Scientist: The target is the protein-disulfide reductase DsbD domain-containing protein from unclassified Paraflavitalea, and the sequence may be one domain of it.

Target sequence: MRSYFLLLLVTIGFSTLQAQDKAVNWTANARKIDNKTYEVRIVAEIGNNWHLYSQNAGPDMPAPTVISFNRNPLVLVNGKPKEVGKLITKKEAALDAVVNYYEQRVEFVQVVKLKGKVKTNFTGKVEYTVCNNTRCLPPADYDFTVNIGG

Starting binder, a 71-residue minibinder: DKAKELIKALKKLANMFEEKANYVRELRRRRRRRDDDDEEVDERIERVARQLRRFRRLMEKIKKKLKKAAA

The predicted pose of the binder on its target:
């Protein structure tokens, strides 16, 4: 009885953990590309059968990815992050709506400039929704910190 | 057929709407417990509220299509 119970618990736990951890995994990094200029990469690894909406998800899809940066007086930020990945643009016949999204992987790339010879961090938040064919997970936040300078 | 696909789409949109409504309710709850100026959270609440209105309009559009398909 106990041995079967322990084996069953391990099997159930493993399956449940994989499903939850695999919808999306976020990382962020920065690299120097010029004097005082840094490239910040925010990377989404998207699980099989899940998709993540573009920052421009479409006029008829009100669930875009929203990326915001915390104000840092030492850092200049221009424009919005560029998206690097295989954009899927699909007209959903049932919705009569155009949606823009990614599967597998997308990178959000922001170029920033330091105002001097300083070390500082650059922080922000990604508000996002991931969905499969039938449902969506609750909207969630990814808070990132990268170091630049020095 | 077409009616079945519209029902699936409506169910998915209803799920998205509910999840986003819960999200904004929690943001409003946290905002009320704080005395500090939180302009960023206030802007997020307003943005999500606009998104919910857009979801509602989209769901109504699909409901109309479903009624036409049933007629």
């Amino acid at each position: 009885m106990r041995s079967y119970f322990l084996l069953l618990l391990v099997t159930i736990g493993f399956s449940t953990l994989q499903a939850q951890d695999k919808a999306v995994n976020w990382t962020a990094n920065a690299r120097k590309i010029d004097n005082k200029t840094y490239e910040v990469r925010i990377v989404a690894e998207i699980g099989n059968n899940w998709h993540l909406y573009s920052q421009n998800a479409g006029p008829d899809m009100p669930a875009p990815t929203v990326i915001s940066f915390n104000r840092n007086p030492l850092v200049l930020v221009n424009g919005k992050p560029k998206e690097v990945g295989k954009l899927i643009t699909k007209k959903e016949a049932a919705l009569d709506a155009v949606v823009n999204y990614y599967e597998q992987r997308v990178e959000f790339v922001q170029v920033v400039k330091l105002k001097g010879k300083v070390k500082t961090n650059f922080t922000g938040k990604v508000e996002y929704t991931v969905c499969n064919n039938t449902r969506c997970l609750p909207p969630a936040d990814y808070d990132f910190t990268v170091n630049i300078g020095g | 057929d077409k009616a079945k696909e519209l029902i699936k789409a409506l169910k998915k949109l209803a799920n998205m709407f509910e999840e986003k409504a819960n999200y904004v309710r929690e943001l409003r709850r946290r905002r009320r417990r704080r005395d500090d100026d939180d302009e960023e959270v206030d802007e997020r609440i307003e943005r999500v509220a606009r998104q919910l209105r857009r979801f509602r309009r989209l769901m109504e559009k699909i409901k109309k299509k479903l009624k036409k398909a049933a007629a």

Colleague: Everything here is computed, not measured: the complexes are models, and the effects on binding are predictions made from them.

Scientist: The first step is K61R, on the binder's second helix. How does the starting design respond?

Colleague: Predicted affinity is about the same, so the starting design stays the running best. K61 has only marginal contact with the target's L95 and D96. R61 forms a salt bridge with target D60 and a hydrogen bond to the backbone of target L95. Meanwhile, binder K65 loses its salt bridge with target D96, and binder M16 loses contact with target M61. The new contacts may simply be offset by the lost ones.

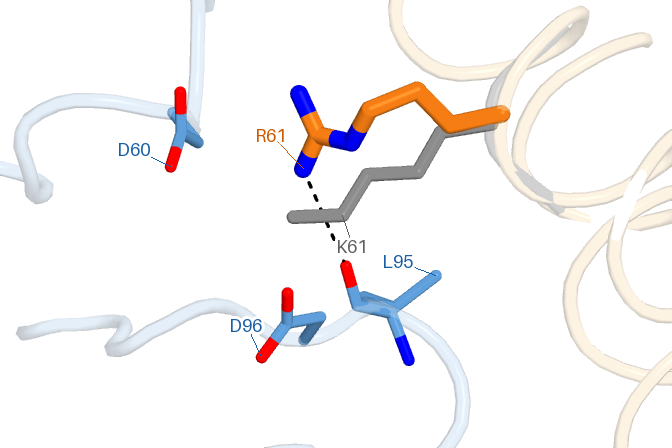
K61R on the starting design, with the old side chain in gray, the new one in orange and target residues D60, L95 and D96 in blue. Here and below, any dashes link polar atoms that lie close in one sampled model; a bond that most other predictions lack is treated as absent in the text.

Scientist: Next is Q51N, also on helix 2, again tried on the starting design.

Colleague: The modelled interaction gets weaker, and the substitution is dropped. Q51 rests against target P62. N51 still does, and adds a hydrogen bond to that proline's backbone. Elsewhere, binder L58 picks up target D60 while M16 loses target M61. The amide is kept but the side chain is shorter, so perhaps reach matters more here than the extra hydrogen bond.

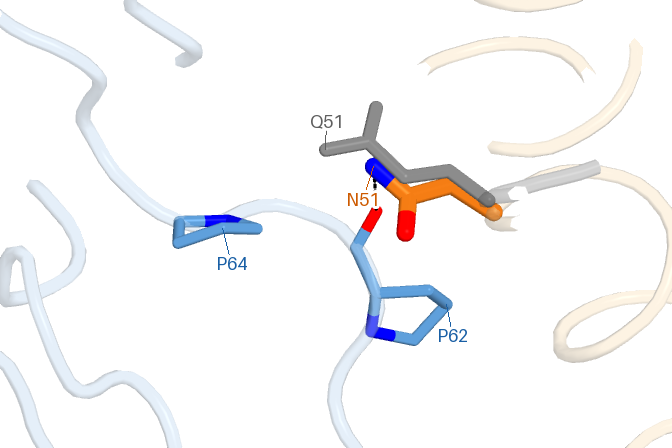
Q51N, shown with target residues P62 and P64.

Scientist: M16H moves to helix 1. What does histidine do in place of methionine?

Colleague: This one is more likely to bind, by the model, and H16 is carried forward. M16 touches target Y53, M61 and C136. H16 keeps C136, gives up the other two and gains target T129, while binder F55 now reaches target M61. A plausible reason is that a polar aromatic ring suits the neighborhood of T129 better than a flexible, greasy chain does.

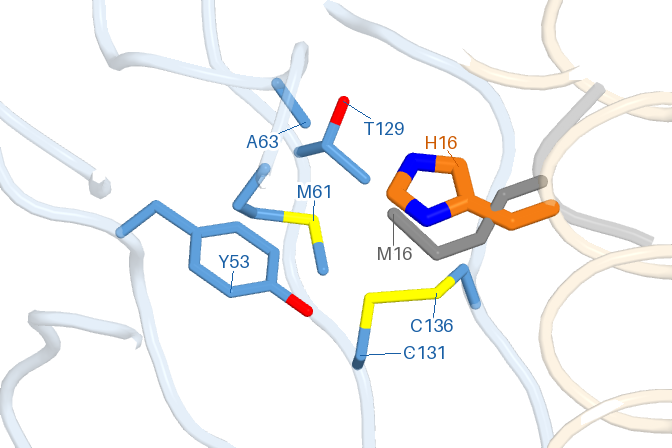
M16H, shown with target residues Y53, M61, A63, T129, C131 and C136.

Scientist: With H16 in place, the next step is I62V, near the end of helix 2.

Colleague: A predicted gain, so the running best now carries M16H+I62V. The direct contact hardly changes: I62 and V62 both sit against target L95. Away from the site, binder Y23 gains contact with target E127. Valine is one carbon smaller and may fit a little more easily, but the contacts don't really explain the improvement.

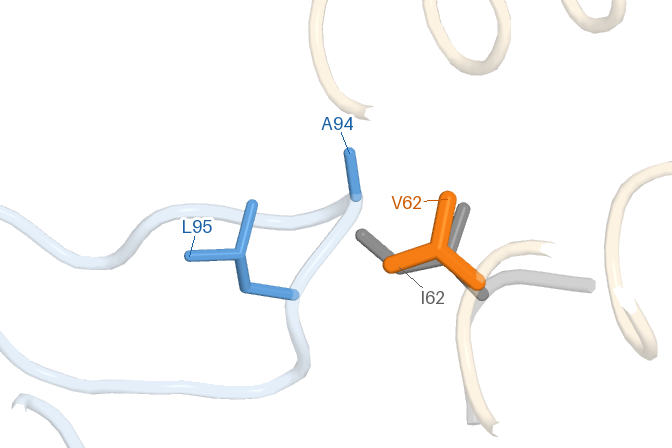
I62V, shown with target residues A94 and L95.

Scientist: K61R comes up again, this time with H16 and V62 present. Does the new background matter?

Colleague: Not noticeably: the computed effect is again close to neutral, and K61 stays. R61 makes its hydrogen bond to the backbone of target L95, but this time there is no salt bridge with target D60. Lysine and arginine carry the same positive charge, which may be why the swap changes so little.

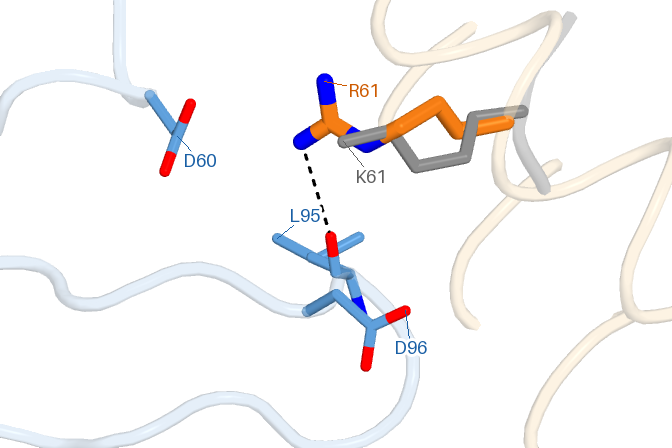
K61R on the design carrying H16 and V62, shown with target residues D60, L95 and D96.

Scientist: Then R44M, on helix 2, replaces a charged side chain with a nonpolar one of fair length.

Colleague: It is computed to be strongly unfavorable, and R44 stays. In the running best, R44 forms salt bridges with target E127 and D141 and lies along target K125 and E127, despite the like charge of K125. With M44, the model no longer settles on a trustworthy placement of the binder, so there are no new contacts to read. Methionine can't pair with the two acids, and that is the likeliest reason.

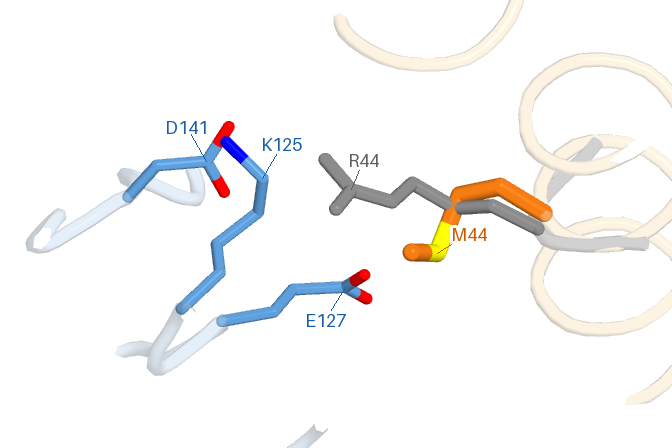
R44M, with the variant laid onto the earlier design's pose and target residues K125, E127 and D141 shown.

Scientist: Q51N also returns, now on the improved design.

Colleague: Predicted affinity is lower once more, so Q51 is retained. N51 again touches target P62 and hydrogen-bonds to its backbone. Binder K20 gains a hydrogen bond to target T129, while F55 loses target A63. The same substitution has now cost something in two backgrounds, which fits the idea that asparagine is too short here.

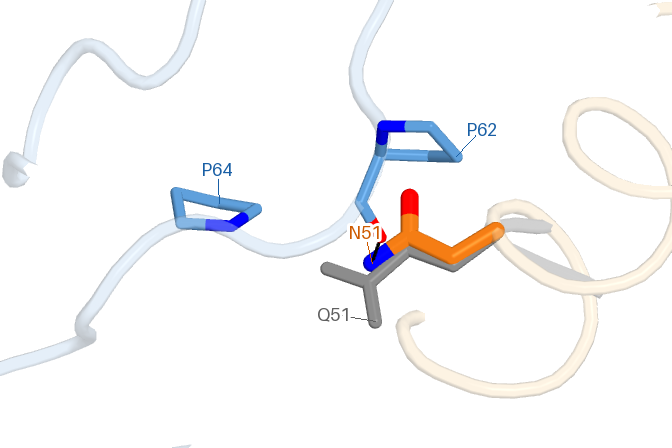
Q51N on the design carrying H16 and V62, shown with target residues P62 and P64.

Scientist: What about R54M, one helical turn further along helix 2?

Colleague: There is no clear change in the modelled interaction, and the running best keeps R54. The arginine hydrogen-bonds to the backbone of target P59 and lies against target P62. M54 keeps only the P62 contact, and nearby F55 and L58 lose target A63 and L95. That hydrogen bond seems to be worth little by itself, perhaps because methionine is long enough to keep covering the proline.

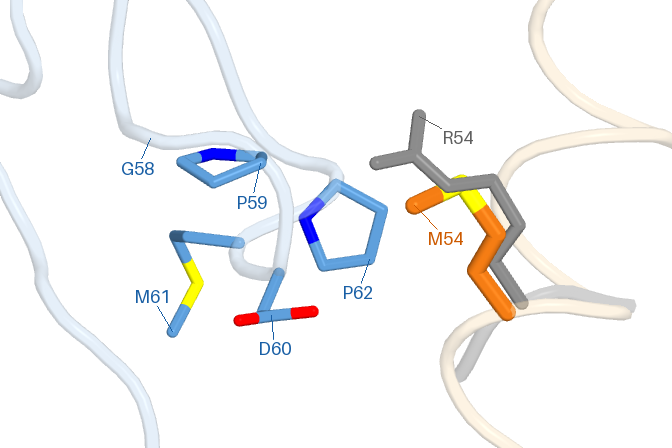
R54M, shown with target residues G58, P59, D60, M61 and P62.

Scientist: L58M exchanges one nonpolar side chain for another on the same helix.

Colleague: By the model, it is neither more nor less likely to bind, and L58 remains. L58 sits against target L95; M58 holds that contact and adds target P62, while binder F55 loses target A63. Both side chains are nonpolar and similar in size, so a near-even exchange is reasonable.

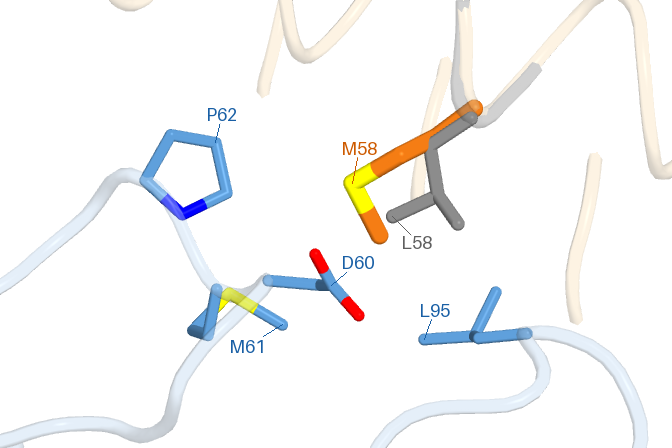
L58M, shown with target residues D60, M61, P62 and L95.

Scientist: R34Q is different, since residue 34 lies in the loop between the helices.

Colleague: The prediction barely moves, and R34 stays. Neither R34 nor Q34 has a lasting contact with the target. The one recorded change is at a distance, where binder Y23 loses target E127. Removing a charge that touches nothing would be expected to matter little.

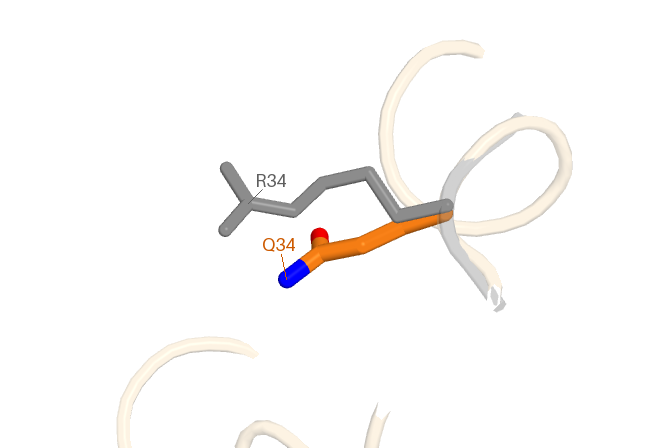
R34Q, in the loop of the binder, with no target residue close enough to be drawn.

Scientist: Back on helix 2, R47L removes another arginine.

Colleague: That brings a large predicted loss, so R47 is kept. R47 pairs with target E127 in a salt bridge and rests on target V66. With L47, the model can't place the complex with confidence. Leucine might suit the valine, but it can't answer the charge on E127, which probably accounts for the drop.

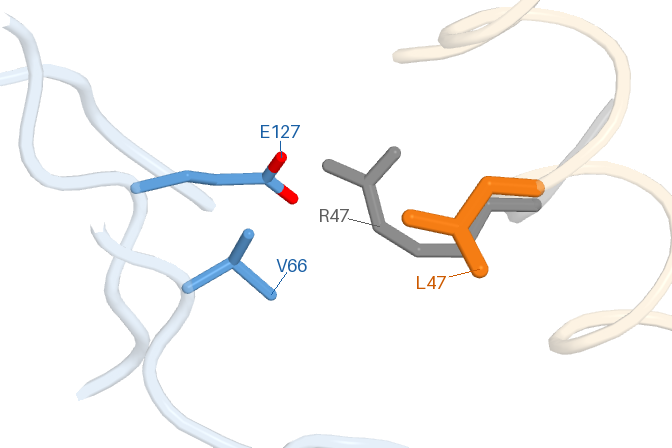
R47L, shown with target residues V66 and E127.

Scientist: E19D, on helix 1, keeps the charge and shortens the side chain by one carbon.

Colleague: It is computed to be unfavorable, and E19 stays. E19 touches target L137 and P138, whereas D19 reaches only P138. The neighbors shift too: N15 loses target R135 and its hydrogen bond to the backbone of C136, Y23 loses target E127, and K12 gains R135. Since the charge is unchanged, the shorter reach is the likelier culprit.

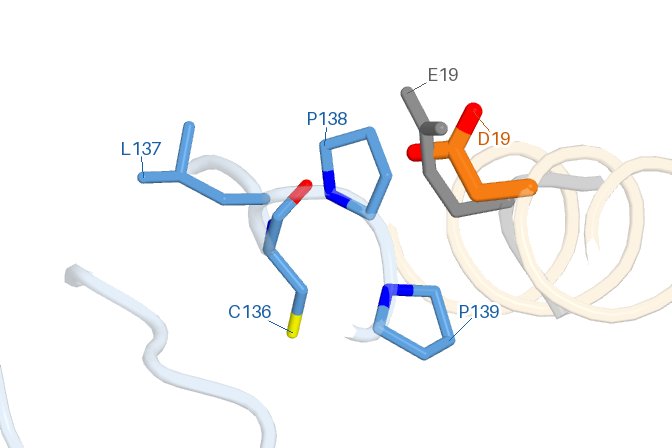
E19D, shown with target residues C136, L137, P138 and P139.

Scientist: Position 58 gets a second substitution, L58Y.

Colleague: The modelled interaction gets much weaker, and leucine holds its place. L58 lies against target L95, but with Y58 the model finds no dependable way to seat the binder. Tyrosine is far bulkier than leucine or methionine, so crowding is a fair guess, though without a reliable model it can't be checked.

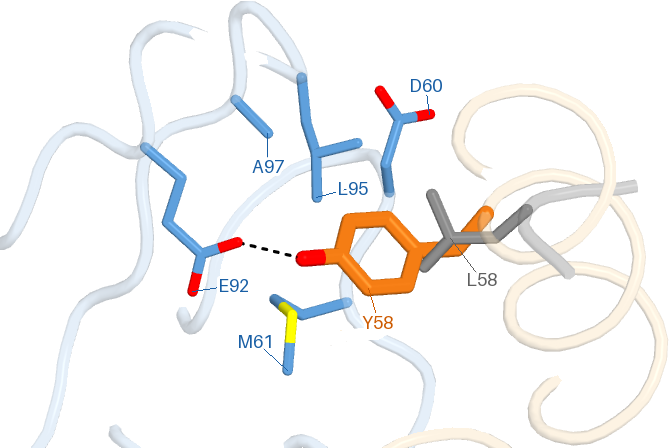
L58Y, shown with target residues D60, M61, E92, L95 and A97.

Scientist: And R44L, a second nonpolar choice at position 44?

Colleague: Much less likely to bind, by the model, so R44 stays. As with M44, the placement becomes unreliable, and the arginine's salt bridges with target E127 and D141 have no replacement. Two nonpolar side chains of different shape fail alike, which points to the missing positive charge.

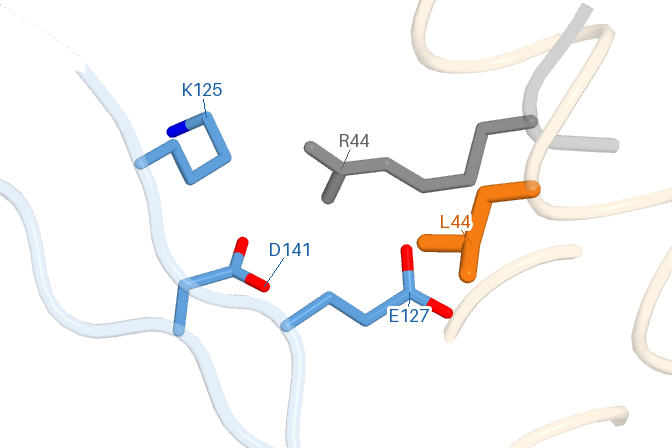
R44L, with the variant laid onto the earlier design's pose and target residues K125, E127 and D141 shown.

Scientist: R54F puts an aromatic ring where methionine was tried before.

Colleague: Here there is a predicted loss, and R54 is retained. F54 touches target D60 and P62 but lacks the hydrogen bond to the backbone of target P59. Binder F55 also loses target A63, and K65 loses its salt bridge with target D96. M54 lacks that hydrogen bond as well and comes out even, so the bulky, rigid ring is a better suspect than the missing bond.

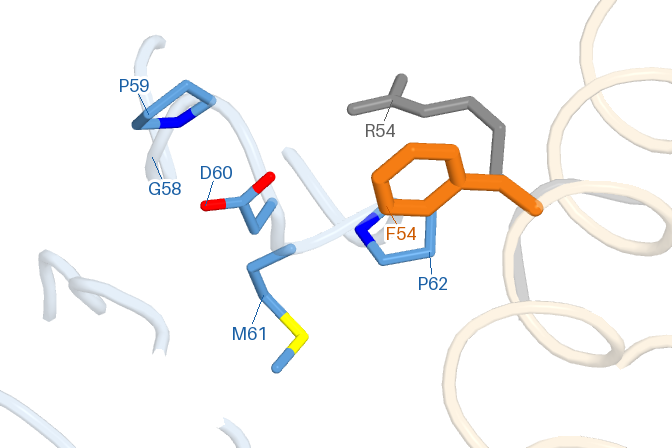
R54F, shown with target residues G58, P59, D60, M61 and P62.

Scientist: Q51I tests a branched, nonpolar side chain at position 51.

Colleague: Predicted affinity is far lower, and Q51 stays. The glutamine's contact is with target P62, yet the model has no firm placement for the I51 variant. A nonpolar residue beside a proline sounds reasonable, so the result suggests that this spot favors a polar, unbranched side chain.

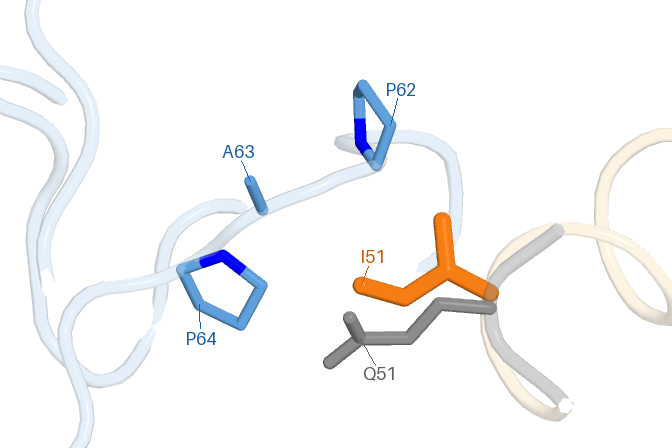
Q51I, shown with target residues P62, A63 and P64.

Scientist: Y23F, on helix 1, removes just a hydroxyl group.

Colleague: Even so, it is computed to be highly unfavorable, and Y23 remains. Y23 touches target E127 and P139, while F23 has no lasting contact with the target. Binder Q51 and F55 also lose target P62 and A63; K20 gains P139, and R54 gains a hydrogen bond to the backbone of G58. The hydroxyl evidently matters to the model, but the contacts listed for Y23 don't show why.

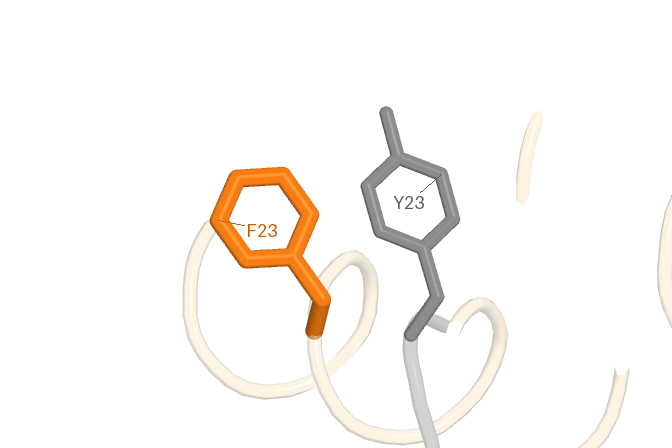
Y23F, with the old binder laid onto the new pose and no target residue close enough to be drawn.

Scientist: So which design is the overall best?

Colleague: The one carrying M16H+I62V, which is predicted to bind better than the starting design.

Final binder: DKAKELIKALKKLANHFEEKANYVRELRRRRRRRDDDDEEVDERIERVARQLRRFRRLMEKVKKKLKKAAA

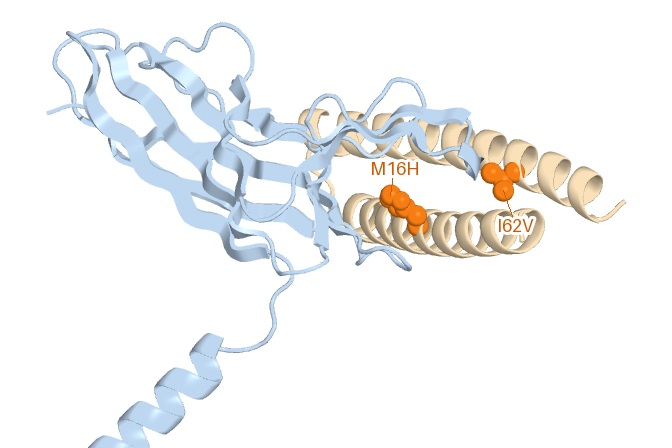
The whole final complex, with the target in pale blue, the binder in pale orange and the side chains that differ from the start as orange spheres.

Scientist: What does this target want from a binder, then?

Colleague: Above all, the predictions favor positive charge facing the target's acidic strand residues. R44 spans target E127 and D141, and R47 pairs with E127; every nonpolar replacement tried at either position is heavily penalized. Y23, beside E127 and P139, should keep its hydroxyl.

Along the target's proline-containing loops, length and shape count. Position 51 favors glutamine, with asparagine worse and isoleucine much worse. Position 19 favors glutamate over the shorter aspartate, near L137 and P138. Position 54 accepts arginine or methionine against P62, but phenylalanine is worse.

Around target L95, the predictions favor modest nonpolar side chains: leucine or methionine at 58, not tyrosine, and valine over isoleucine at 62. At 16, histidine beside T129 and C136 is preferred to methionine. Positions 61 and 34 are tolerant of the one change tried at each.

The things to avoid are uncharged side chains at 44 and 47, bulky rings at 54 and 58, and shortened side chains at 19 and 51. An added hydrogen bond is no guarantee either: N51 gains one and is still predicted to be worse, both times.